Fitting an antibody to a bacterial MmcQ/YjbR protein

The surface this antibody Fv covers is mostly helical, with hydrophobic patches set among charged side chains. It belongs to a bacterial DNA-binding protein of the MmcQ/YjbR family.

Target: MNLAQLRNYFTTKAGSFEDFPFDETTMVIKIQNKMFALIALEKDPLEISLKCDPYLAESFRTQYKAVSAGYHLNKRHWNSIVLDGSIPNKVVLEMIDHSYQLVFDKLTKKNKAEIEKLIEE

Starting antibody: VH: EVKLEESGAELVRPGASVTLSCAASGYTLAAYLMHWVKQPPVGGLEWIGTLAPANGETAYNQNFKGRATLTADKSSSTAYMELRSLTSEDSAVYYCTRDLWISPNPLLSLILGYWGQGTSVTVSS VL: DIQMTQSPSSLSASLGGKVTITCQSSQDLGIFVGWYQHKPGKGPRLLIHYTVLRGPDIPSRFSGSGSGRDYSFSISNLEPEDTATYYCLQSDDLPLTFGAGTKLELK

Co-folded model of the target and the binder:
């Protein structure tokens, strides 16, 4: 999975937008003011960091060598994923969806409703 | 609170069609996939299909392809399943179930998160 | 279609005990297994998704595990309201397919 495919998929996550809060090479994807994905643009293969439930994170790390604990972020809630083709694209998209949903679930009821209405039109 | 209220029991003739409704409240219908599941009187559960209400995209179980049509009306927050050419094998309880997560794609994130109470359909000669 | 072979078909267990239900699939599923509880006259209830994640408001006494083709679901500290039929579901490939179900009765 390449950067163009990732960017295209992020456009399907309602209320998401790109930002560069740290440097020029770490692309951060946010909903509201909360990040759910970080992409290391200068790495080849690409590396993406995603939020994950701690139990599911251990399952992924056991199943996939390309998945490791996110360092310099909250290690319990972040995975780093090397996009080297060893993880099926469907699984990567589901990891993105999971990270998005974890952040979405912590939004206020008002902000959840706003995002849901964006999907409506 | 997410609620799915399904239409009432149906008694229909073989060869007829039936349209079942699923009224959604407590969330925005368009934001989540809607799935439909069959439970025959004997046996387990069978997935019928999935609808993305935002854009009308669908995925169907081949066992129902050509006989089932999934639709939604965003203005009434109601999903529908039409089942055509009914036989006695279609006598069952039918459930609507909302996906757990926001998803615009009926091929991803298929988690049957919230369920209606079911609609009983009886096909009798 | 992916076949889900669920066992046992029925079991009886004591209050406060533990039960384990299994599903074996006809191909590798990765994380794409869910577990559902169904009681007569009600809609099914999501218990577990993605093999290990509890659904909303599901107590920690419900748990799931597995990988490859072998998946397990357990209920600990059994309560009378756990009397129900339990189904596994694979969501790795379409059509979605359920196991045949396990009827659990509490004594």
């Amino acid at each position: 999975m390449n950067l163009a495919q990732l960017r295209n998929y992020f456009t399907t996550k309602a209320g998401s937008f790109e930002d560069f809060p740290f440097d020029e090479t770490t692309m951060v994807i946010k909903i509201q003011n909360k990040m759910f994905a970080l992409i290391a643009l200068e790495k080849d293969p690409l590396e993406i960091s995603l939020k994950c439930d701690p139990y599911l994170a251990e399952s992924f790390r056991t199943q996939y060598k390309a998945v490791s604990a996110g360092y310099h972020l909250n290690k319990r809630h972040w995975n780093s994923i090397v996009l080297d083709g060893s993880i099926p694209n469907k699984v990567v998209l589901e990891m993105i969806d999971h990270s998005y949903q974890l952040v979405f679930d912590k939004l206020t009821k008002k902000n959840k409703a706003e995002i849901e209405k964006l999907i409506e039109e | 609170e997410v609620k799915l209220e399904e239409s009432g029991a149906e008694l229909v003739r073989p060869g007829a069609s039936v349209t079942l409704s699923c009224a959604a409240s407590g969330y925005t219908l368009a934001a989540y996939l809607m799935h439909w599941v069959k439970q025959p009187p004997v046996g387990g559960l069978e997935w019928i299909g999935t609808l993305a209400p935002a854009n009308g995209e669908t995925a169907y179980n081949q066992n129902f392809k050509g006989r089932a049509t999934l639709t939604a009306d965003k203005s009434s927050s109601t999903a529908y399943m039409e089942l055509r050419s009914l036989t006695s094998e279609d006598s069952a309880v039918y459930y609507c179930t909302r996906d757990l997560w926001i998803s615009p794609n009926p091929l991803l994130s298929l988690i049957l998160g919230y369920w209606g109470q079911g609609t009983s359909v009886t096909v009798s000669s | 279609d992916i076949q889900m072979t669920q066992s046992p078909s029925s079991l009886s267990a004591s209050l406060g005990g533990k039960v384990t239900i299994t599903c074996q699939s006809s191909q590798d599923l990765g994380i794409f297994v869910g577990w559902y509880q169904h009681k007569p006259g009600k809609g099914p209830r999501l218990l577990i998704h993605y093999t290990v994640l509890r659904g909303p408001d599901i107590p920690s006494r419900f748990s799931g595990s597995g990988s490859g083709r072998d998946y397990s679901f357990s209920i600990s500290n059994l309560e009378p309201e756990d009397t129900a039929t339990y189904y596994c579901l694979q969501s790795d490939d379409l059509p979605l397919t359920f196991g045949a179900g396990t009827k659990l009765e509490l004594k």

All structures, and every gain, loss or tie, are computed rather than measured. Antibody residues are labelled heavy or light and numbered sequentially along each chain; unlabelled residues are the target's. Each variant is built on and compared with the incumbent, the best design so far.

1. Q: Is heavy A30P + S109H predicted to enhance affinity, harm it or be neutral? A: Neutral; the incumbent stays. In CDR-H1, proline rests on Glu120 as alanine did. In CDR-H3, histidine trades serine's hydrogen bonds to Glu94 and Asp97 for packing on Glu94. Heavy Ile102 gains contacts, perhaps compensating.

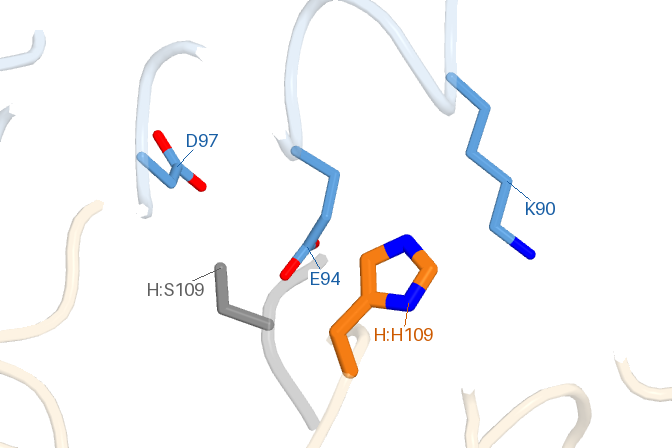
Heavy S109H near Lys90, Glu94 and Asp97, with the old side chain gray, the new orange and target residues blue. The close-ups each come from a single predicted structure, whose polar contacts are dashed; only those that persist from model to model count as bonds in the text.

2. Q: Would one expect heavy A31F + Y32K to bind less well than the incumbent? A: Yes, much weaker binding is expected. Phenylalanine adds contact with Phe104, but lysine loses tyrosine's hydrogen bond and packing with Glu116, despite its complementary charge. Neighboring heavy Thr28 and Ala30 lose contacts too, suggesting that CDR-H1 loosens.

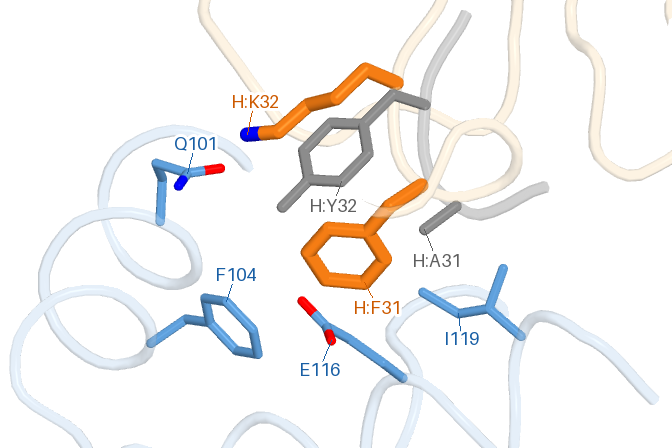
Heavy A31F + Y32K with Gln101, Phe104, Glu116 and Ile119.

3. Q: Which way does predicted binding move with heavy A31K + W101Q? A: Sharply downward. The alanine sat against Glu116 and Ile119, and the CDR-H3 tryptophan covered Asp97, His98 and Gln101. The variant cannot be placed reliably on the target, so contacts cannot show which swap is responsible.

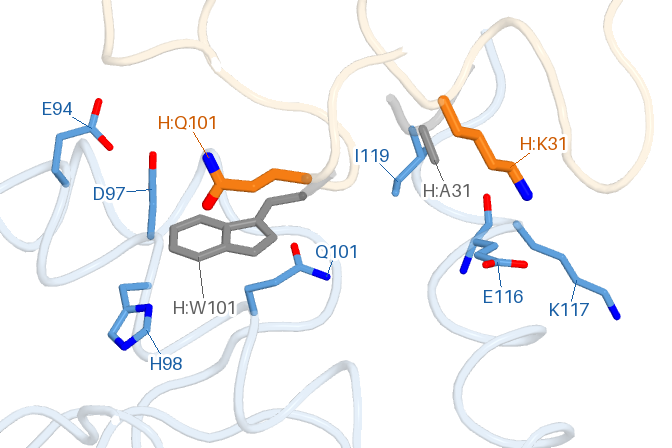
Heavy W101Q + A31K near Asp97, His98, Gln101, Glu116 and Ile119.

4. Q: How would you classify the predicted effect of heavy P104F + light Y50F? A: Neutral, so neither is kept. Without its hydroxyl, the CDR-L2 ring still packs on Leu56 and Glu94 but cannot hydrogen-bond to the latter. The heavy phenylalanine reaches Ile119, while heavy Ile102 loses that contact.

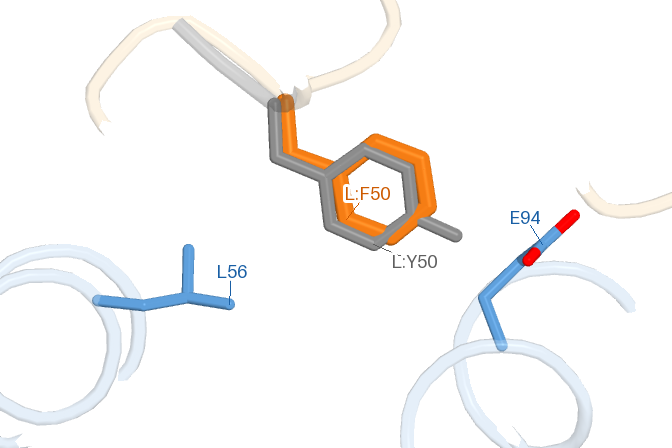
Light Y50F beside Leu56 and Glu94.

5. Q: Should we anticipate weaker binding from heavy Y32E + light D92H? A: Yes, the predicted loss is large. Histidine in CDR-L3 preserves the backbone hydrogen bond to Lys90. Glutamate replaces tyrosine's hydrogen bond with a negative charge beside Glu116, and repulsion plausibly contributes to the contacts lost along CDR-H1.

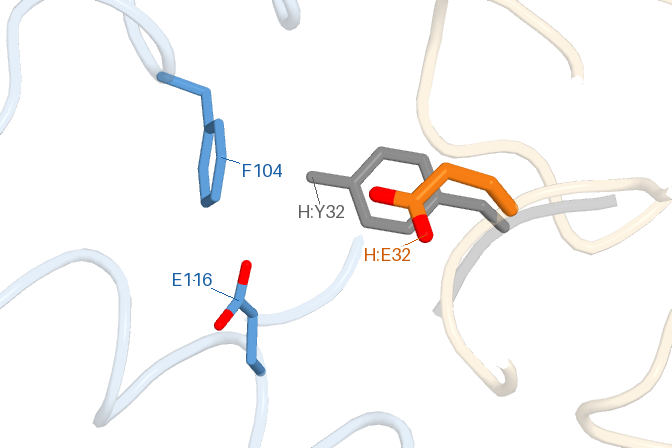
Heavy Y32E near Phe104 and Glu116.

6. Q: In which direction, if any, does light S91R shift modelled binding? A: Upward, making this the new incumbent. Serine in CDR-L3 offered a backbone hydrogen bond to Lys90; the long, positive arginine instead forms a salt bridge with Glu94. Light Asp92 also gains one with Lys90. These charge pairs apparently outweigh losses such as heavy Ser109's bond to Asp97.

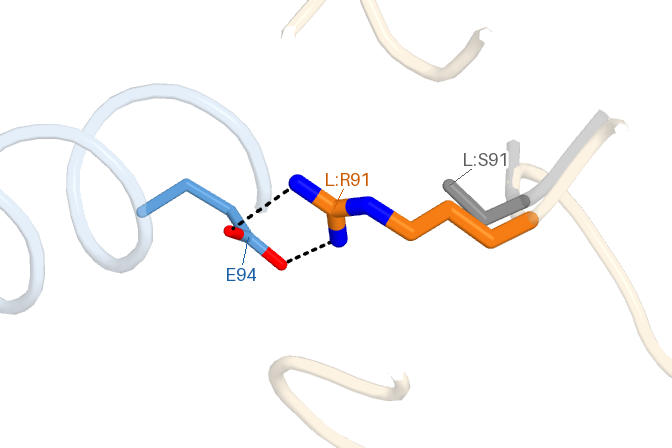
Light S91R beside Glu94.

7. Q: Is heavy T28P + I102L with light V52T + L53Y enhancing, neutral or detrimental? A: Strongly detrimental, by prediction. No dependable binding geometry emerges, so blame stays unassigned. Proline cannot donate the hydrogen bonds threonine made to Glu116. The other swaps alter side chains that packed on Phe104 and Ile119, on Leu56 and on Asp53, respectively.

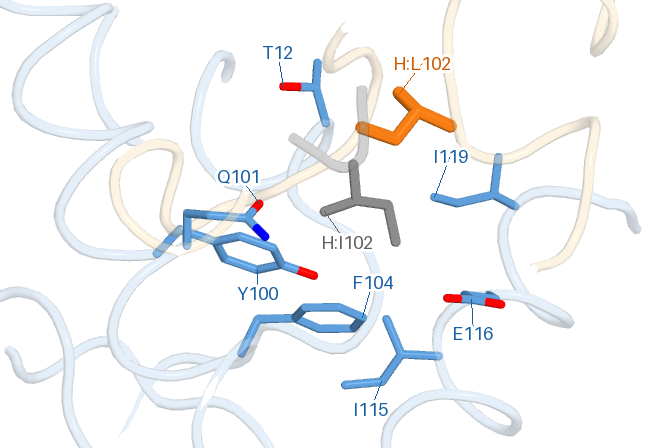
Heavy I102L laid onto the earlier design's pose, near Tyr100, Gln101, Phe104 and Ile119.

8. Q: Would light L53Y alone be expected to weaken binding? A: Yes, weaker binding is expected. Tyrosine keeps leucine's contact with Asp53 and adds His98, but light Val52 comes away from Leu56. The bulkier ring may disturb how CDR-L2 sits.

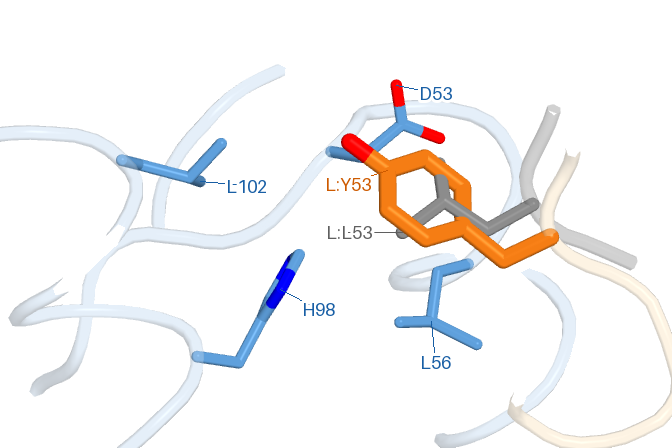
Light L53Y among Asp53, Leu56, His98 and Leu102.

9. Q: Where does heavy Y32K + L100H take predicted binding? A: Far downward. Histidine in CDR-H3 only grazes Gln101, as leucine did. Lysine again fails to engage Glu116, and heavy Thr28 loses its backbone bond there, pointing to tyrosine's removal as the likelier cause.

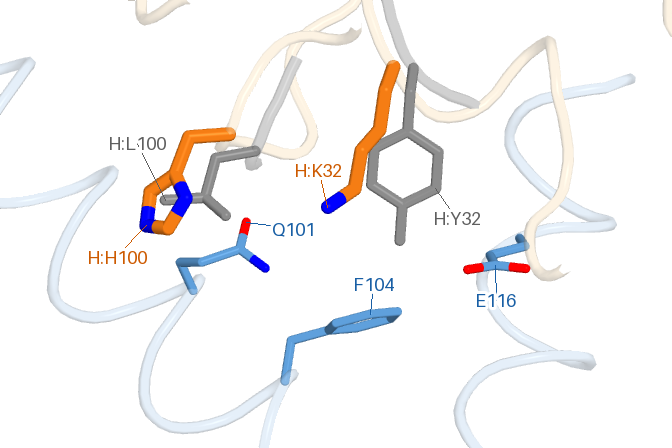
Heavy Y32K + L100H with Gln101, Phe104 and Glu116.

10. Q: What is the computed effect of heavy W101N + light V52I on affinity? A: Enhancing; both swaps join the incumbent. Asparagine retains Gln101 while giving up Asp97 and His98, so tryptophan's broad coverage seems dispensable. Isoleucine, one carbon larger than valine, extends from Leu56 to Tyr55, which suits that hydrophobic patch. Either swap could account for the gain.

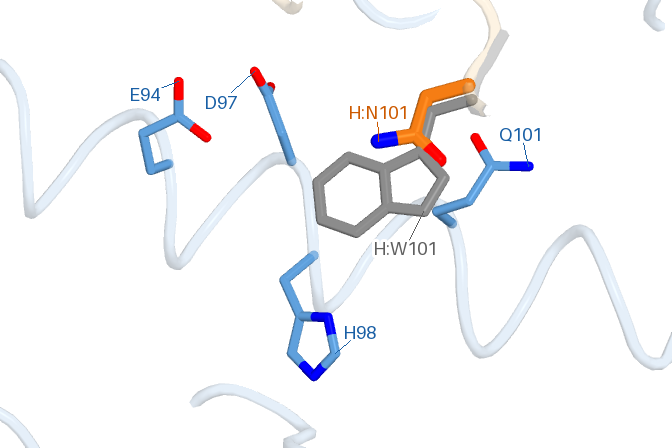
Heavy W101N near Glu94, Asp97, His98 and Gln101.

11. Q: Would one anticipate poorer binding from heavy P104G + L108I? A: No, comparable binding is anticipated, and the incumbent stands. Both CDR-H3 positions are peripheral in this design. Glycine drops proline's faint contact with Thr12, and isoleucine brushes Leu93 and Glu94 where leucine brushed Tyr9.

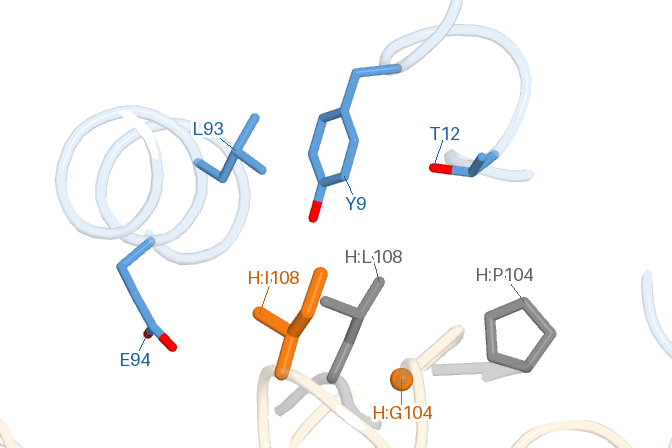
Heavy L108I + P104G with Tyr9, Thr12, Leu93 and Glu94.

12. Q: Does heavy N101G + light D92L move predicted binding up or down? A: Neither, so the incumbent remains. Glycine lets go of most of asparagine's contact with Gln101. Leucine keeps the backbone bond to Lys90 and exchanges the salt bridge for packing, plausibly a fair trade because much of lysine's side chain is hydrocarbon.

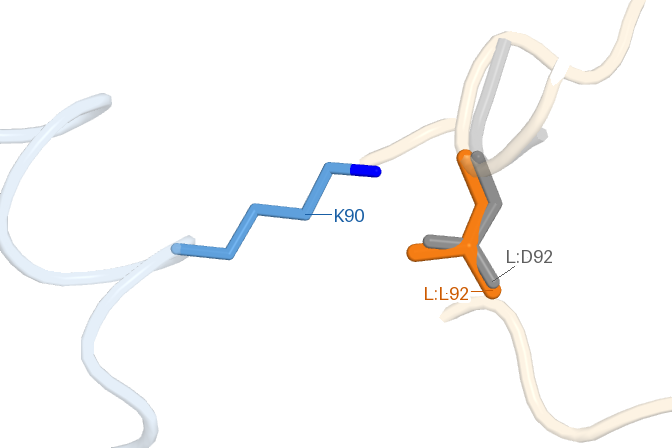
Light D92L beside Lys90.

13. Q: How does heavy Y32N + P104L with light Y50I + D92T rate for predicted affinity? A: Strongly detrimental. The swaps remove tyrosines that lay against Glu116 and against Leu56 and Glu94, along with the Lys90 salt bridge and a proline skimming Thr12. The resulting complex is too uncertain to reveal which loss matters.

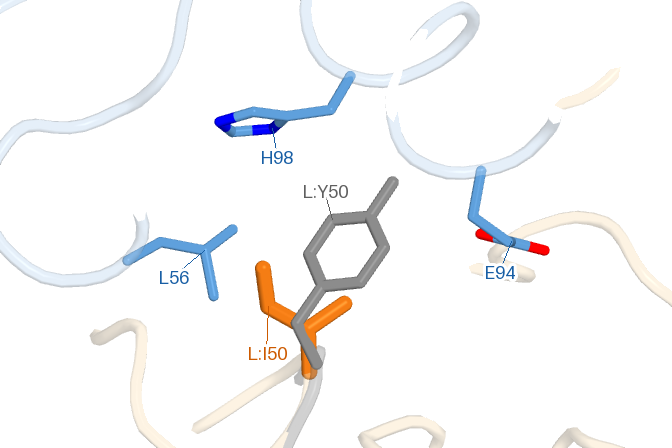
Light Y50I laid onto the earlier design's pose, near Leu56, Glu94 and His98.

14. Q: Is heavy L108K expected to bind less well than the incumbent? A: No, about equally in the model, and it is not kept. Lysine packs against Tyr9, which leucine only skimmed, but forms no salt bridge. Meanwhile, light Tyr50 loses its packing on Glu94.

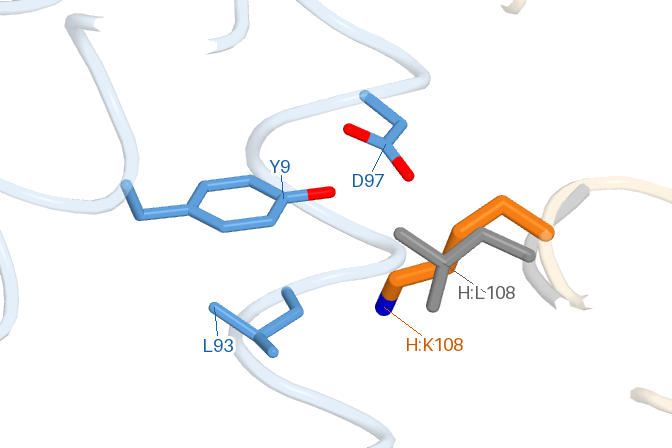
Heavy L108K near Tyr9, Leu93 and Asp97.

15. Q: What direction does modelled binding take with heavy S109T + light L53F? A: Downward. Threonine hydrogen-bonds to Asp97, where serine now only grazes Glu94. Phenylalanine adds Leu56 and His98 to the Asp53 contact, while light Ile31 leaves Phe60. The added contacts do not explain a decline, though the earlier tyrosine result casts suspicion on the ring.

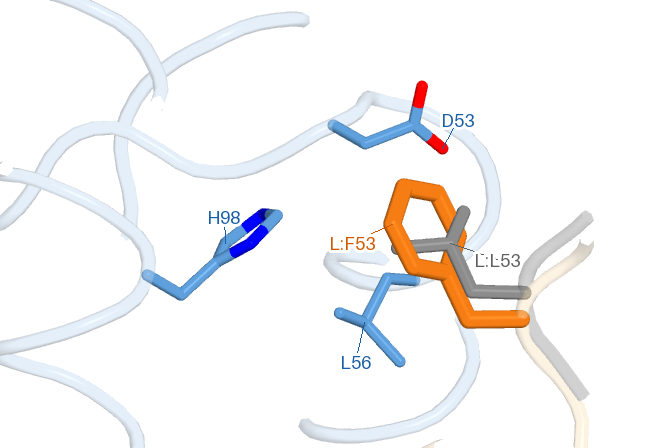
Light L53F with Asp53, Leu56 and His98.

16. Q: How would you classify heavy S103G + P106L with light D92L + L94Y for predicted affinity? A: Enhancing; all four enter the incumbent. Light Leu92 again trades the Lys90 salt bridge for packing. Heavy Gly103 newly brushes Ile119, while heavy Leu106 and light Tyr94, like their predecessors, make no lasting contact. Nearby, heavy Pro104 settles on Ile119, and heavy Leu107 and Leu108 engage Lys90. Altered backbone flexibility may let CDR-H3 sit better, but no swap can be credited alone.

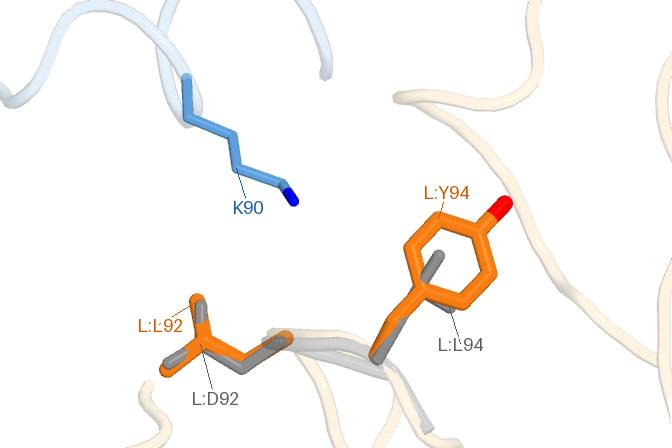
Light D92L + L94Y with Lys90.

That variant is the overall best, with a confidently modelled interface and far better predicted binding than the start. It carries heavy W101N + S103G + P106L and light V52I + S91R + D92L + L94Y.

Final antibody: VH: EVKLEESGAELVRPGASVTLSCAASGYTLAAYLMHWVKQPPVGGLEWIGTLAPANGETAYNQNFKGRATLTADKSSSTAYMELRSLTSEDSAVYYCTRDLNIGPNLLLSLILGYWGQGTSVTVSS VL: DIQMTQSPSSLSASLGGKVTITCQSSQDLGIFVGWYQHKPGKGPRLLIHYTILRGPDIPSRFSGSGSGRDYSFSISNLEPEDTATYYCLQRLDYPLTFGAGTKLELK

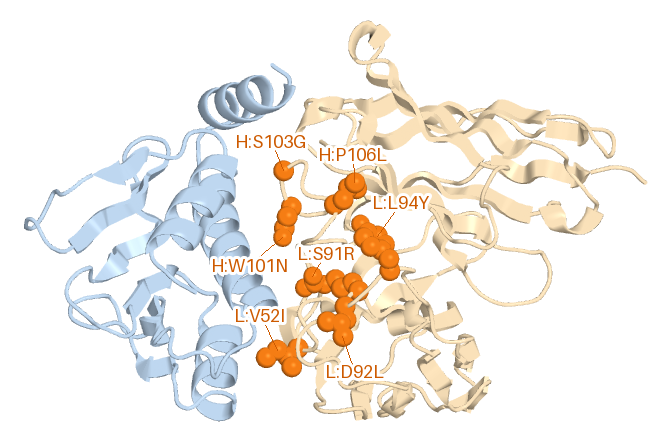
The final complex, target pale blue and antibody pale orange, with side chains that differ from the start as orange spheres.

What does this target want? The predictions favor a positive partner for Glu94, with arginine at light 91 the only swap shown to help alone. Around Glu116, they favor hydrogen-bond donors: heavy Thr28 and Tyr32, with a small alanine at heavy 31. Every variant replacing that tyrosine fares much worse, though each also carries other swaps.

Hydrophobic patches appear to suit branched aliphatic residues: heavy Ile102 against Tyr100, Phe104 and Ile119, light Ile52 against Tyr55 and Leu56, and light Ile31 against Phe60. Light Phe32 and Tyr50 supply rings around Glu94, and Lys90 accepts backbone hydrogen bonds with either aspartate or leucine at light 92. Heavy 101 need not be large, and heavy 104 and 108 tolerate some variety. The predictions argue against charged residues at heavy 32 and aromatic rings at light 53, even when those rings touch more of the target.